Designing a minibinder against a Halosimplex PemK/MazF family toxin

A phenylalanine on a loop of this type II toxin-antitoxin system toxin touches both helices of the starting binder, a 79-residue miniprotein. The site continues across the target's strands to one of its helices. All structures and binding effects here are computed, and none is measured.

Target: MSEHLRCEVVTHPAIFQSYNRPYVIVSQSANPDYPDQQIALGISTTNAQDSIPISADDWEVGQLSKQSYIVPRYPTVLSATNINHTVGALSQQVVDEAVEALSETIGYS

Starting binder: SEDEEVASLLASGSFSKKLKKLVVKLRKLQLLLARAILFTPATGGAPKATKALWKIASEVAKVQKQIIEQRRREGEGQQ

This is the structural model for those sequences.
Amino acid sequence: MSEHLRCEVVTHPAIFQSYNRPYVIVSQSANPDYPDQQIALGISTTNAQDSIPISADDWEVGQLSKQSYIVPRYPTVLSATNINHTVGALSQQVVDEAVEALSETIGYS
Amino acid sequence: SEDEEVASLLASGSFSKKLKKLVVKLRKLQLLLARAILFTPATGGAPKATKALWKIASEVAKVQKQIIEQRRREGEGQQ
Repeated sequence: MSEHLRCEVVTHPAIFQSYNRPYVIVSQSANPDYPDQQIALGISTTNAQDSIPISADDWEVGQLSKQSYIVPRYPTVLSATNINHTVGALSQQVVDEAVEALSETIGYS
Repeated sequence: SEDEEVASLLASGSFSKKLKKLVVKLRKLQLLLARAILFTPATGGAPKATKALWKIASEVAKVQKQIIEQRRREGEGQQ
């Protein structure tokens, strides 16, 4: 069984909309009690104040067609069976930066 | 972004009262999950910290499903 890895960028149904959107996986492994579950951050084309821009050099594999940003807010639980498509993978460095940016979300600045 | 879109939908009254309560619950759980992610390093951390992380994640997943189902019910009820 193929495991979805940290730093993989996948498309998965949005929670509040009827379309798929990109997410980057930030969990190291799946939930041991629910092996379908992974934790991810959303990716958007909107450059919000706290968002992490994804440069061409941040892609280890693949790309997105538009300038995109990792949104370091509201981590989302993905279901592996609902993943539509694997886009590629980002560097560990940019994913670590996005995870560290969660500190501003919870008030640790 | 989804964050701005959700905030606008909550303010505009596009969400039913029941759906608004679920979204508020989700956002609170997501803050707890964010905190757990920050304090459970990539190496997996202590076993107890990992269990706490996934307990919160499981609750997030549960409320996400409730929101998806509630949206579906409200879409069907408009017919």

Each round makes replacements in the working design, the best binder so far, and is compared with it.

Can I order E2→L, E5→Q and A61→M without losing binding? Yes, predicted binding holds steady, though the starting binder remains the working design. In the binder's first helix, L2 loses the salt bridge to target R21, and Q5 the hydrogen bond to target Q17. In the second, M61 extends alanine's contact with target V77 to Q37, L78 and S79. Gains and losses may cancel, or neither may matter much.

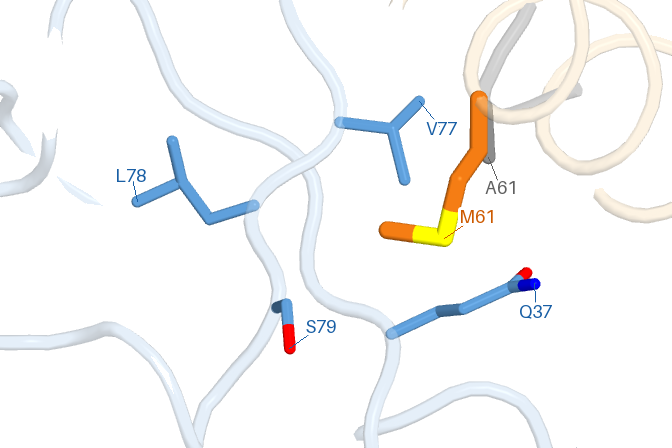
A61→M beside target Q37, V77, L78 and S79, with the old side chain gray, the new one orange and target residues blue, as in every close-up. Dashes in these pictures mark polar contacts in a single prediction; some don't hold up in repeat predictions, and the text doesn't count them.

Do L31→D and R35→G do anything to binding? Not really: they are predicted to be neutral and are not kept. Position 31 only grazes the target with either residue. Glycine gives up most of R35's contact with target I106, but binder A34 now touches that isoleucine, perhaps compensating.

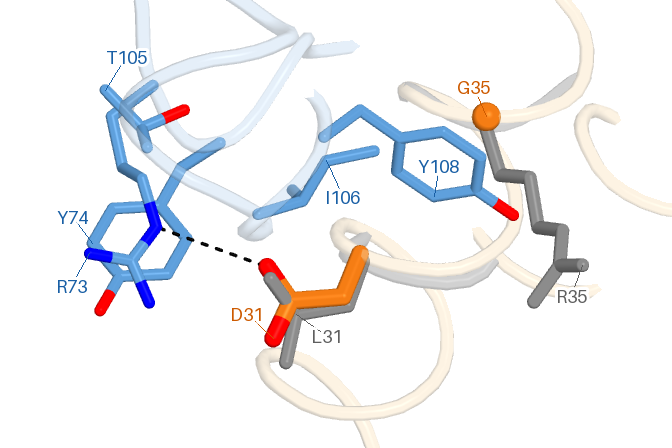
L31→D and R35→G near target Y74, T105, I106 and Y108.

Compared with the working design, does the version with D3→Q, E5→N and R27→V bind better? No, modelled binding is on a par, and nothing is adopted. Q3 loses the salt bridge to target R73, and N5 lets go of target Q17. Both Q3 and V27 still rest against target Y74, suggesting that this ring needs no particular charge beside it.

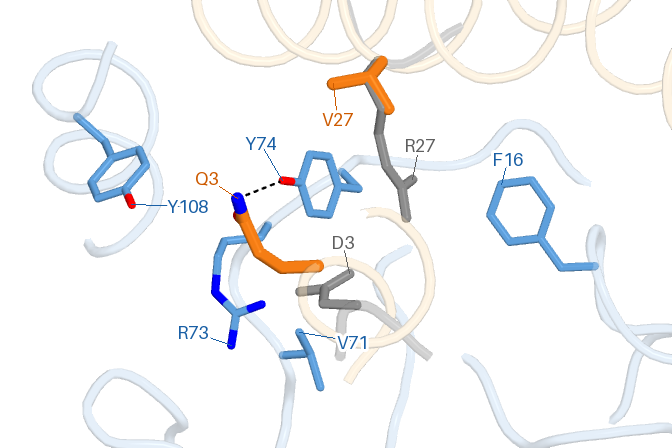
D3→Q and R27→V near target F16, R73 and Y74.

After E2→Y, Q30→M and A34→M, does the binder hold on more or less avidly? Less avidly, the prediction says, so they are dropped. Y2 moves from target F16 and R21 to R73 and Y74. M30 still touches target Y74 and P75 but cannot make glutamine's hydrogen bonds to their backbone. M34 reaches beyond target P75 and L102 to R73, T105 and I106, while binder L33 and L38 lose contacts. Lost hydrogen bonds and crowding are both plausible causes.

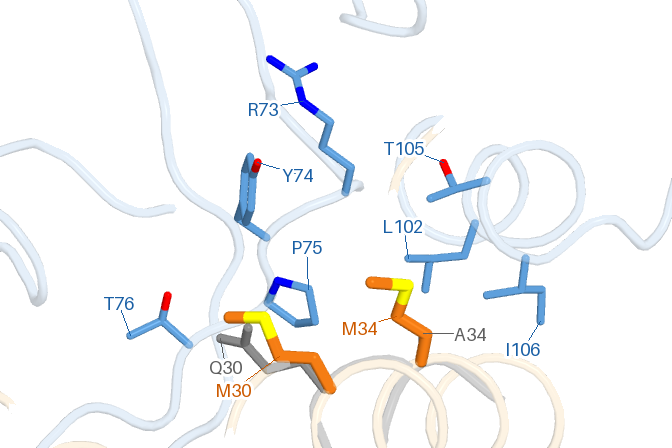
A34→M and Q30→M among target R73, Y74, P75, L102 and I106.

How do E2→Q, D3→E and R27→E change binding? They leave predicted binding as it is and are set aside. Q2 loses the salt bridge to target R21, which binder E5 takes over. E3 keeps the bridge to target R73 and adds a hydrogen bond to Y74. E27 lies against that tyrosine despite its reversed charge, so this polar edge looks adaptable.

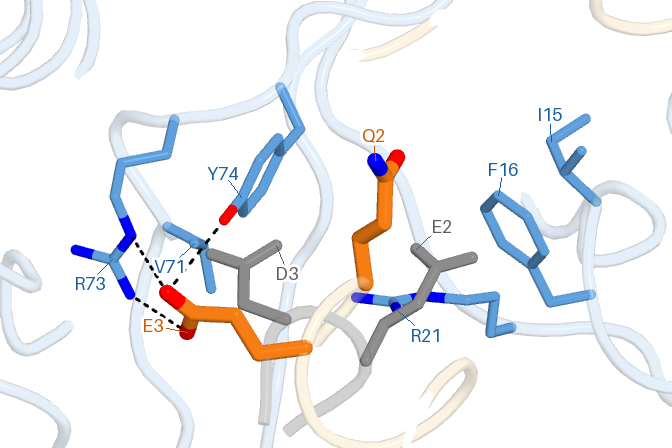
E2→Q and D3→E near target F16, R21, R73 and Y74.

Can I order A42→R and T50→V without weakening the binder? Yes, binding is predicted to improve, and both enter the working design. At the end of the first helix, A42 only brushes target Q28, whereas the long, positive arginine forms a salt bridge with target E100. Position 50 has no lasting target contact before or after. The bridge is the visible gain, but the pair is tested together, so neither earns sole credit.

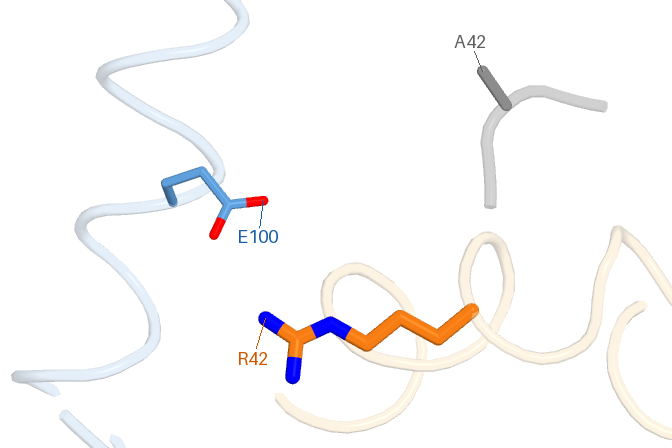
A42→R beside target E100, with the old binder laid onto the new pose.

Do A34→R and I68→L affect binding at all? Yes, they weaken it in the model and are discarded. L68 settles more fully against target I15. R34 keeps alanine's contacts with target P75 and L102 and hydrogen-bonds to the L102 backbone, but binder Q30 loses its bond to the target's Y74 backbone. As with methionine, a long side chain at 34 may disturb its neighbours.

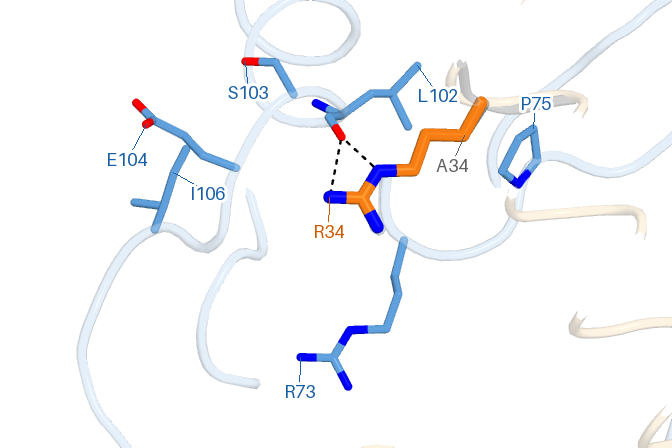
A34→R near target R73, P75, L102 and I106.

Does the version with V6→I and R35→F improve on the working design? No, computed binding is about equal, and neither is retained. I6 touches target F16 as valine does, and F35 takes over arginine's contact with target I106. Extra hydrophobic bulk finds no new partner at either position.

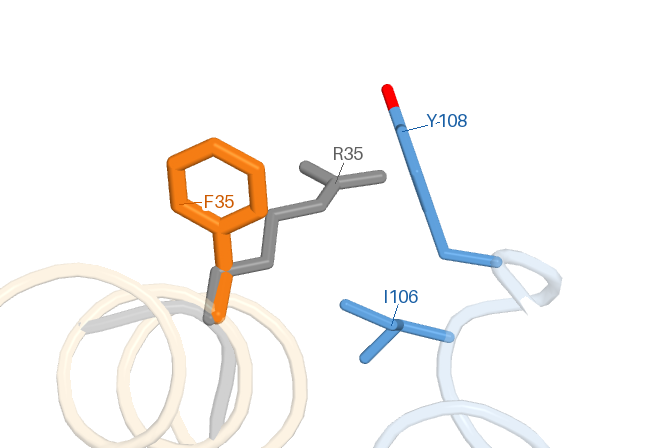
R35→F beside target I106 and Y108.

With L38→N and W54→Q, is binding more or less avid? It is predicted to be less avid, so both are rejected. L38 lies along the target helix at E100, S103 and I106, while asparagine keeps only S103. In the binder's second helix, W54 spreads over target S27, A30, N31, Q37, Q38 and I39, while glutamine keeps only N31. Both smaller, polar side chains cover less surface, which probably explains the decline.

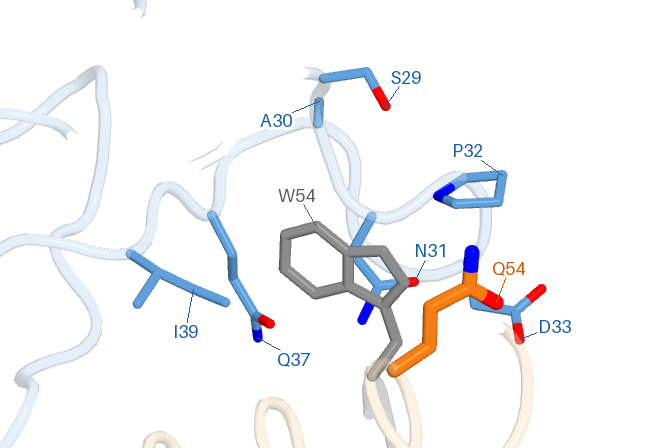
W54→Q near target A30, N31, P32, Q37 and I39.

What do L9→T and I37→W do to binding? They erode predicted binding and are left behind. Position 9 merely loses a faint contact with target Q17. I37 sits among target I39, P75 and L102; tryptophan leaves P75 and reaches V26 and V99. Binder R35 and L38 also change partners, hinting that the large ring shifts the helix in its seat.

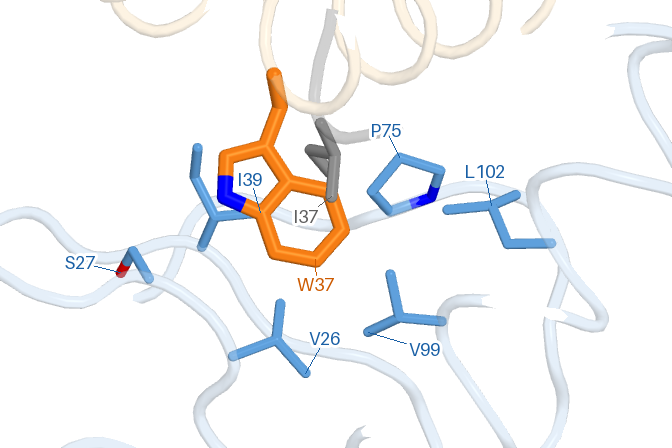
I37→W among target V26, I39, P75, V99 and L102.

Can I order Q64→N, I67→M and R71→N without losing binding? No, predicted binding drops sharply, and the working design stands. In the second helix, N64 preserves the hydrogen bond to the target's V77 backbone and adds one to T76, while M67 touches target I15 as well as F16. The short N71, however, loses arginine's bond to the target's I15 backbone and most of its contact with F16 and Q17. That makes it the likeliest cause, though it is not isolated.

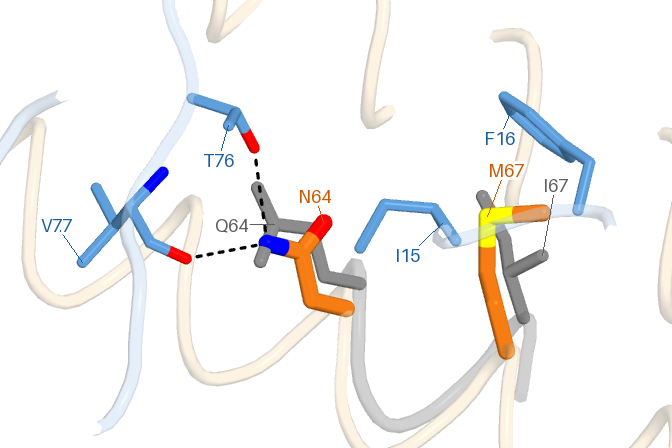
Q64→N and I67→M near target I15, F16, T76 and V77.

Do D3→Y and L33→D make any difference to binding? Yes, they weaken modelled binding greatly and are not kept. Y3 retains target Y74 and adds contact with V71 and a hydrogen bond to T76. L33 rests on target I39 and P75, which aspartate hardly reaches. A charge facing this nonpolar patch is probably costly, especially as earlier replacements at position 3 are tolerated.

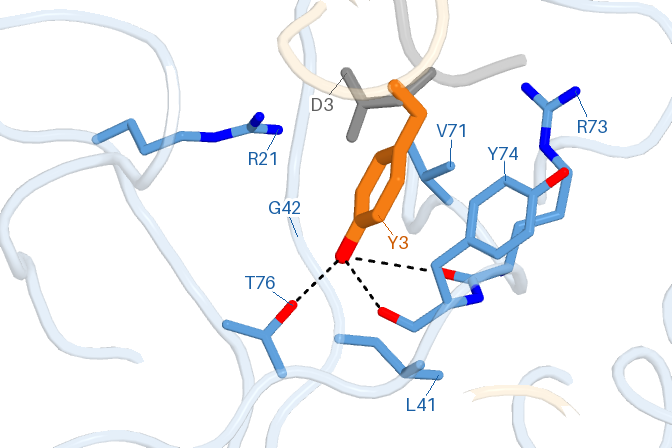
D3→Y near target V71, R73, Y74 and T76.

Against the working design, does the version with F15→E, S16→I and P41→E bind better? Yes, predicted binding improves, and all three are carried forward. Binder F15 only skims target F16, and neither E15 nor I16 makes a lasting target contact. Unlike proline, E41 forms a salt bridge with target R6 and touches V99, although it sits near the like-charged D96. Binder L38 also gains target V99 and L102. Removing proline may help the helix too, but the credit cannot be divided.

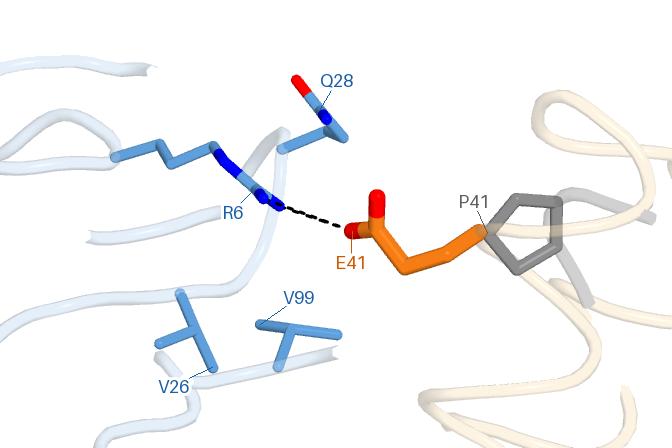
P41→E near target R6, V26, Q28 and V99.

After L31→H, S58→M and I67→V, is the hold tighter or looser? Apparently neither: computed binding is unchanged, and none is adopted. H31 touches target I106 as leucine does, M58 leans on target Y34 where serine only brushes it, and V67 keeps target F16 while adding I15. These positions seem to allow some variety.

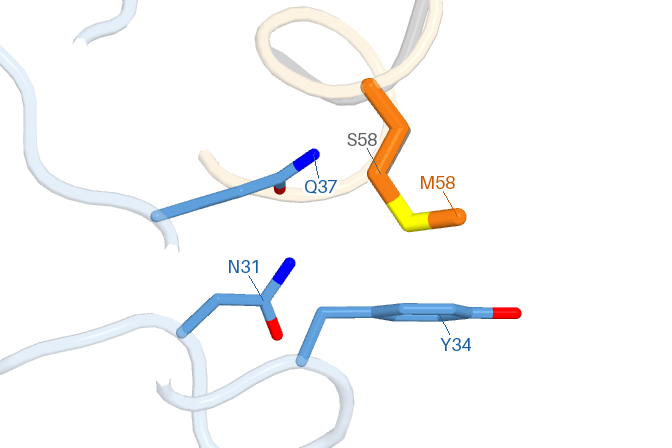
S58→M beside target N31, Y34 and Q37.

How do S12→T, R42→A and V50→T alter binding? They leave it much the same in the prediction, so the working design keeps S12, R42 and V50. Positions 12 and 50 have no lasting target contact either way, while A42 gives up the salt bridge to target E100. This reverses the earlier winning pair at no clear cost, so that bridge looks dispensable in the current binder. The contacts do not explain why.

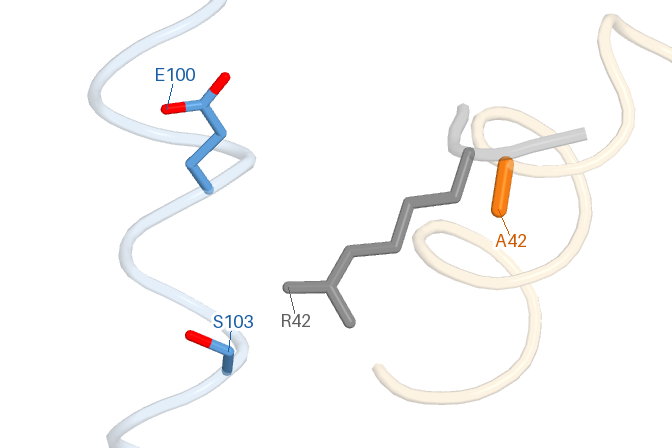
R42→A beside target E100 and S103.

Can I order R35→Q, A61→R and R71→F and expect binding to hold? No, predicted binding falls steeply, and they are rejected. The original residues meet target I106, V77 and the I15–Q17 loop, respectively. The new complex is too uncertain for its contacts to be read. Phenylalanine cannot supply R71's hydrogen bond, and arginine may fit poorly at 61, but both ideas are conjecture.

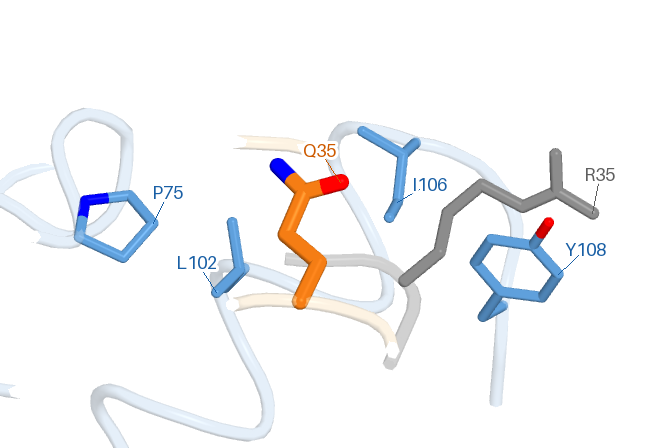
R35→Q with target P75, L102, I106 and Y108.

Do Q30→Y, L33→A and W54→H do anything to binding? Yes, they are predicted to weaken it and are dropped. Y30 touches target Y74 and P75 without glutamine's backbone hydrogen bonds. A33 keeps target P75 but loses I39. Of tryptophan's broad footprint, H54 retains only target N31, now with a hydrogen bond from the binder backbone. Any of these losses could contribute.

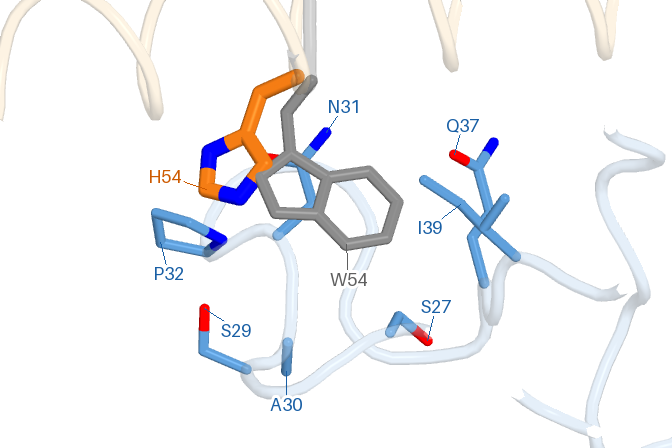
W54→H near target S27, A30, N31, P32, Q37 and I39.

Does the version with Q30→R and Q64→M bind better than the working design? No, modelled binding declines greatly, and neither is kept. R30 still bonds to the target's P75 backbone but loses Y74. M64 stays against target I15 but loses V77, including the backbone hydrogen bond. Glutamine's amide can both donate and accept hydrogen bonds, which may be why it suits these stretches of backbone.

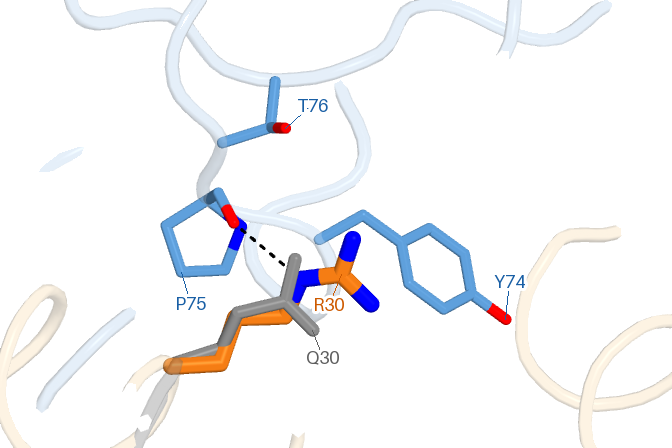
Q30→R near target Y74, P75 and T76.

The best design overall carries F15→E, S16→I, P41→E, A42→R and T50→V. It is predicted to bind better than the start, with a confidently modelled interface.

Final binder: SEDEEVASLLASGSEIKKLKKLVVKLRKLQLLLARAILFTERTGGAPKAVKALWKIASEVAKVQKQIIEQRRREGEGQQ

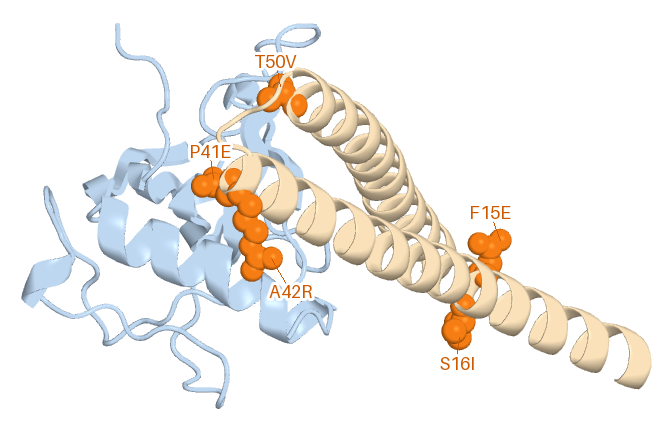
The whole final complex, with the target pale blue, the binder pale orange and side chains that differ from the start as orange spheres.

What does this target want from a binder? The predictions favor a nonpolar core, with binder L33 and I37 over target I39 and P75, a small A34 beside P75 and L102, L38 along the target helix, and the broad W54 ring across the S27–I39 region. Binder V23, L26 and I67 add hydrophobic cover for target F16. They also favor side chains that bond to the target's backbone: Q30 to Y74 and P75, Q64 to V77, and R71 to I15.

At the rim, binder E41 and R42 complement target R6 and E100, though R42 appears optional, and positions 5, 27, 31 and 58 tolerate change. Because replacements come in groups, each preference is an inference. The predictions argue against bulk at 34 or 37, charge or a smaller residue at 33, smaller polar residues at 38 or 54, and giving up the backbone hydrogen bonds made by 30, 64 and 71.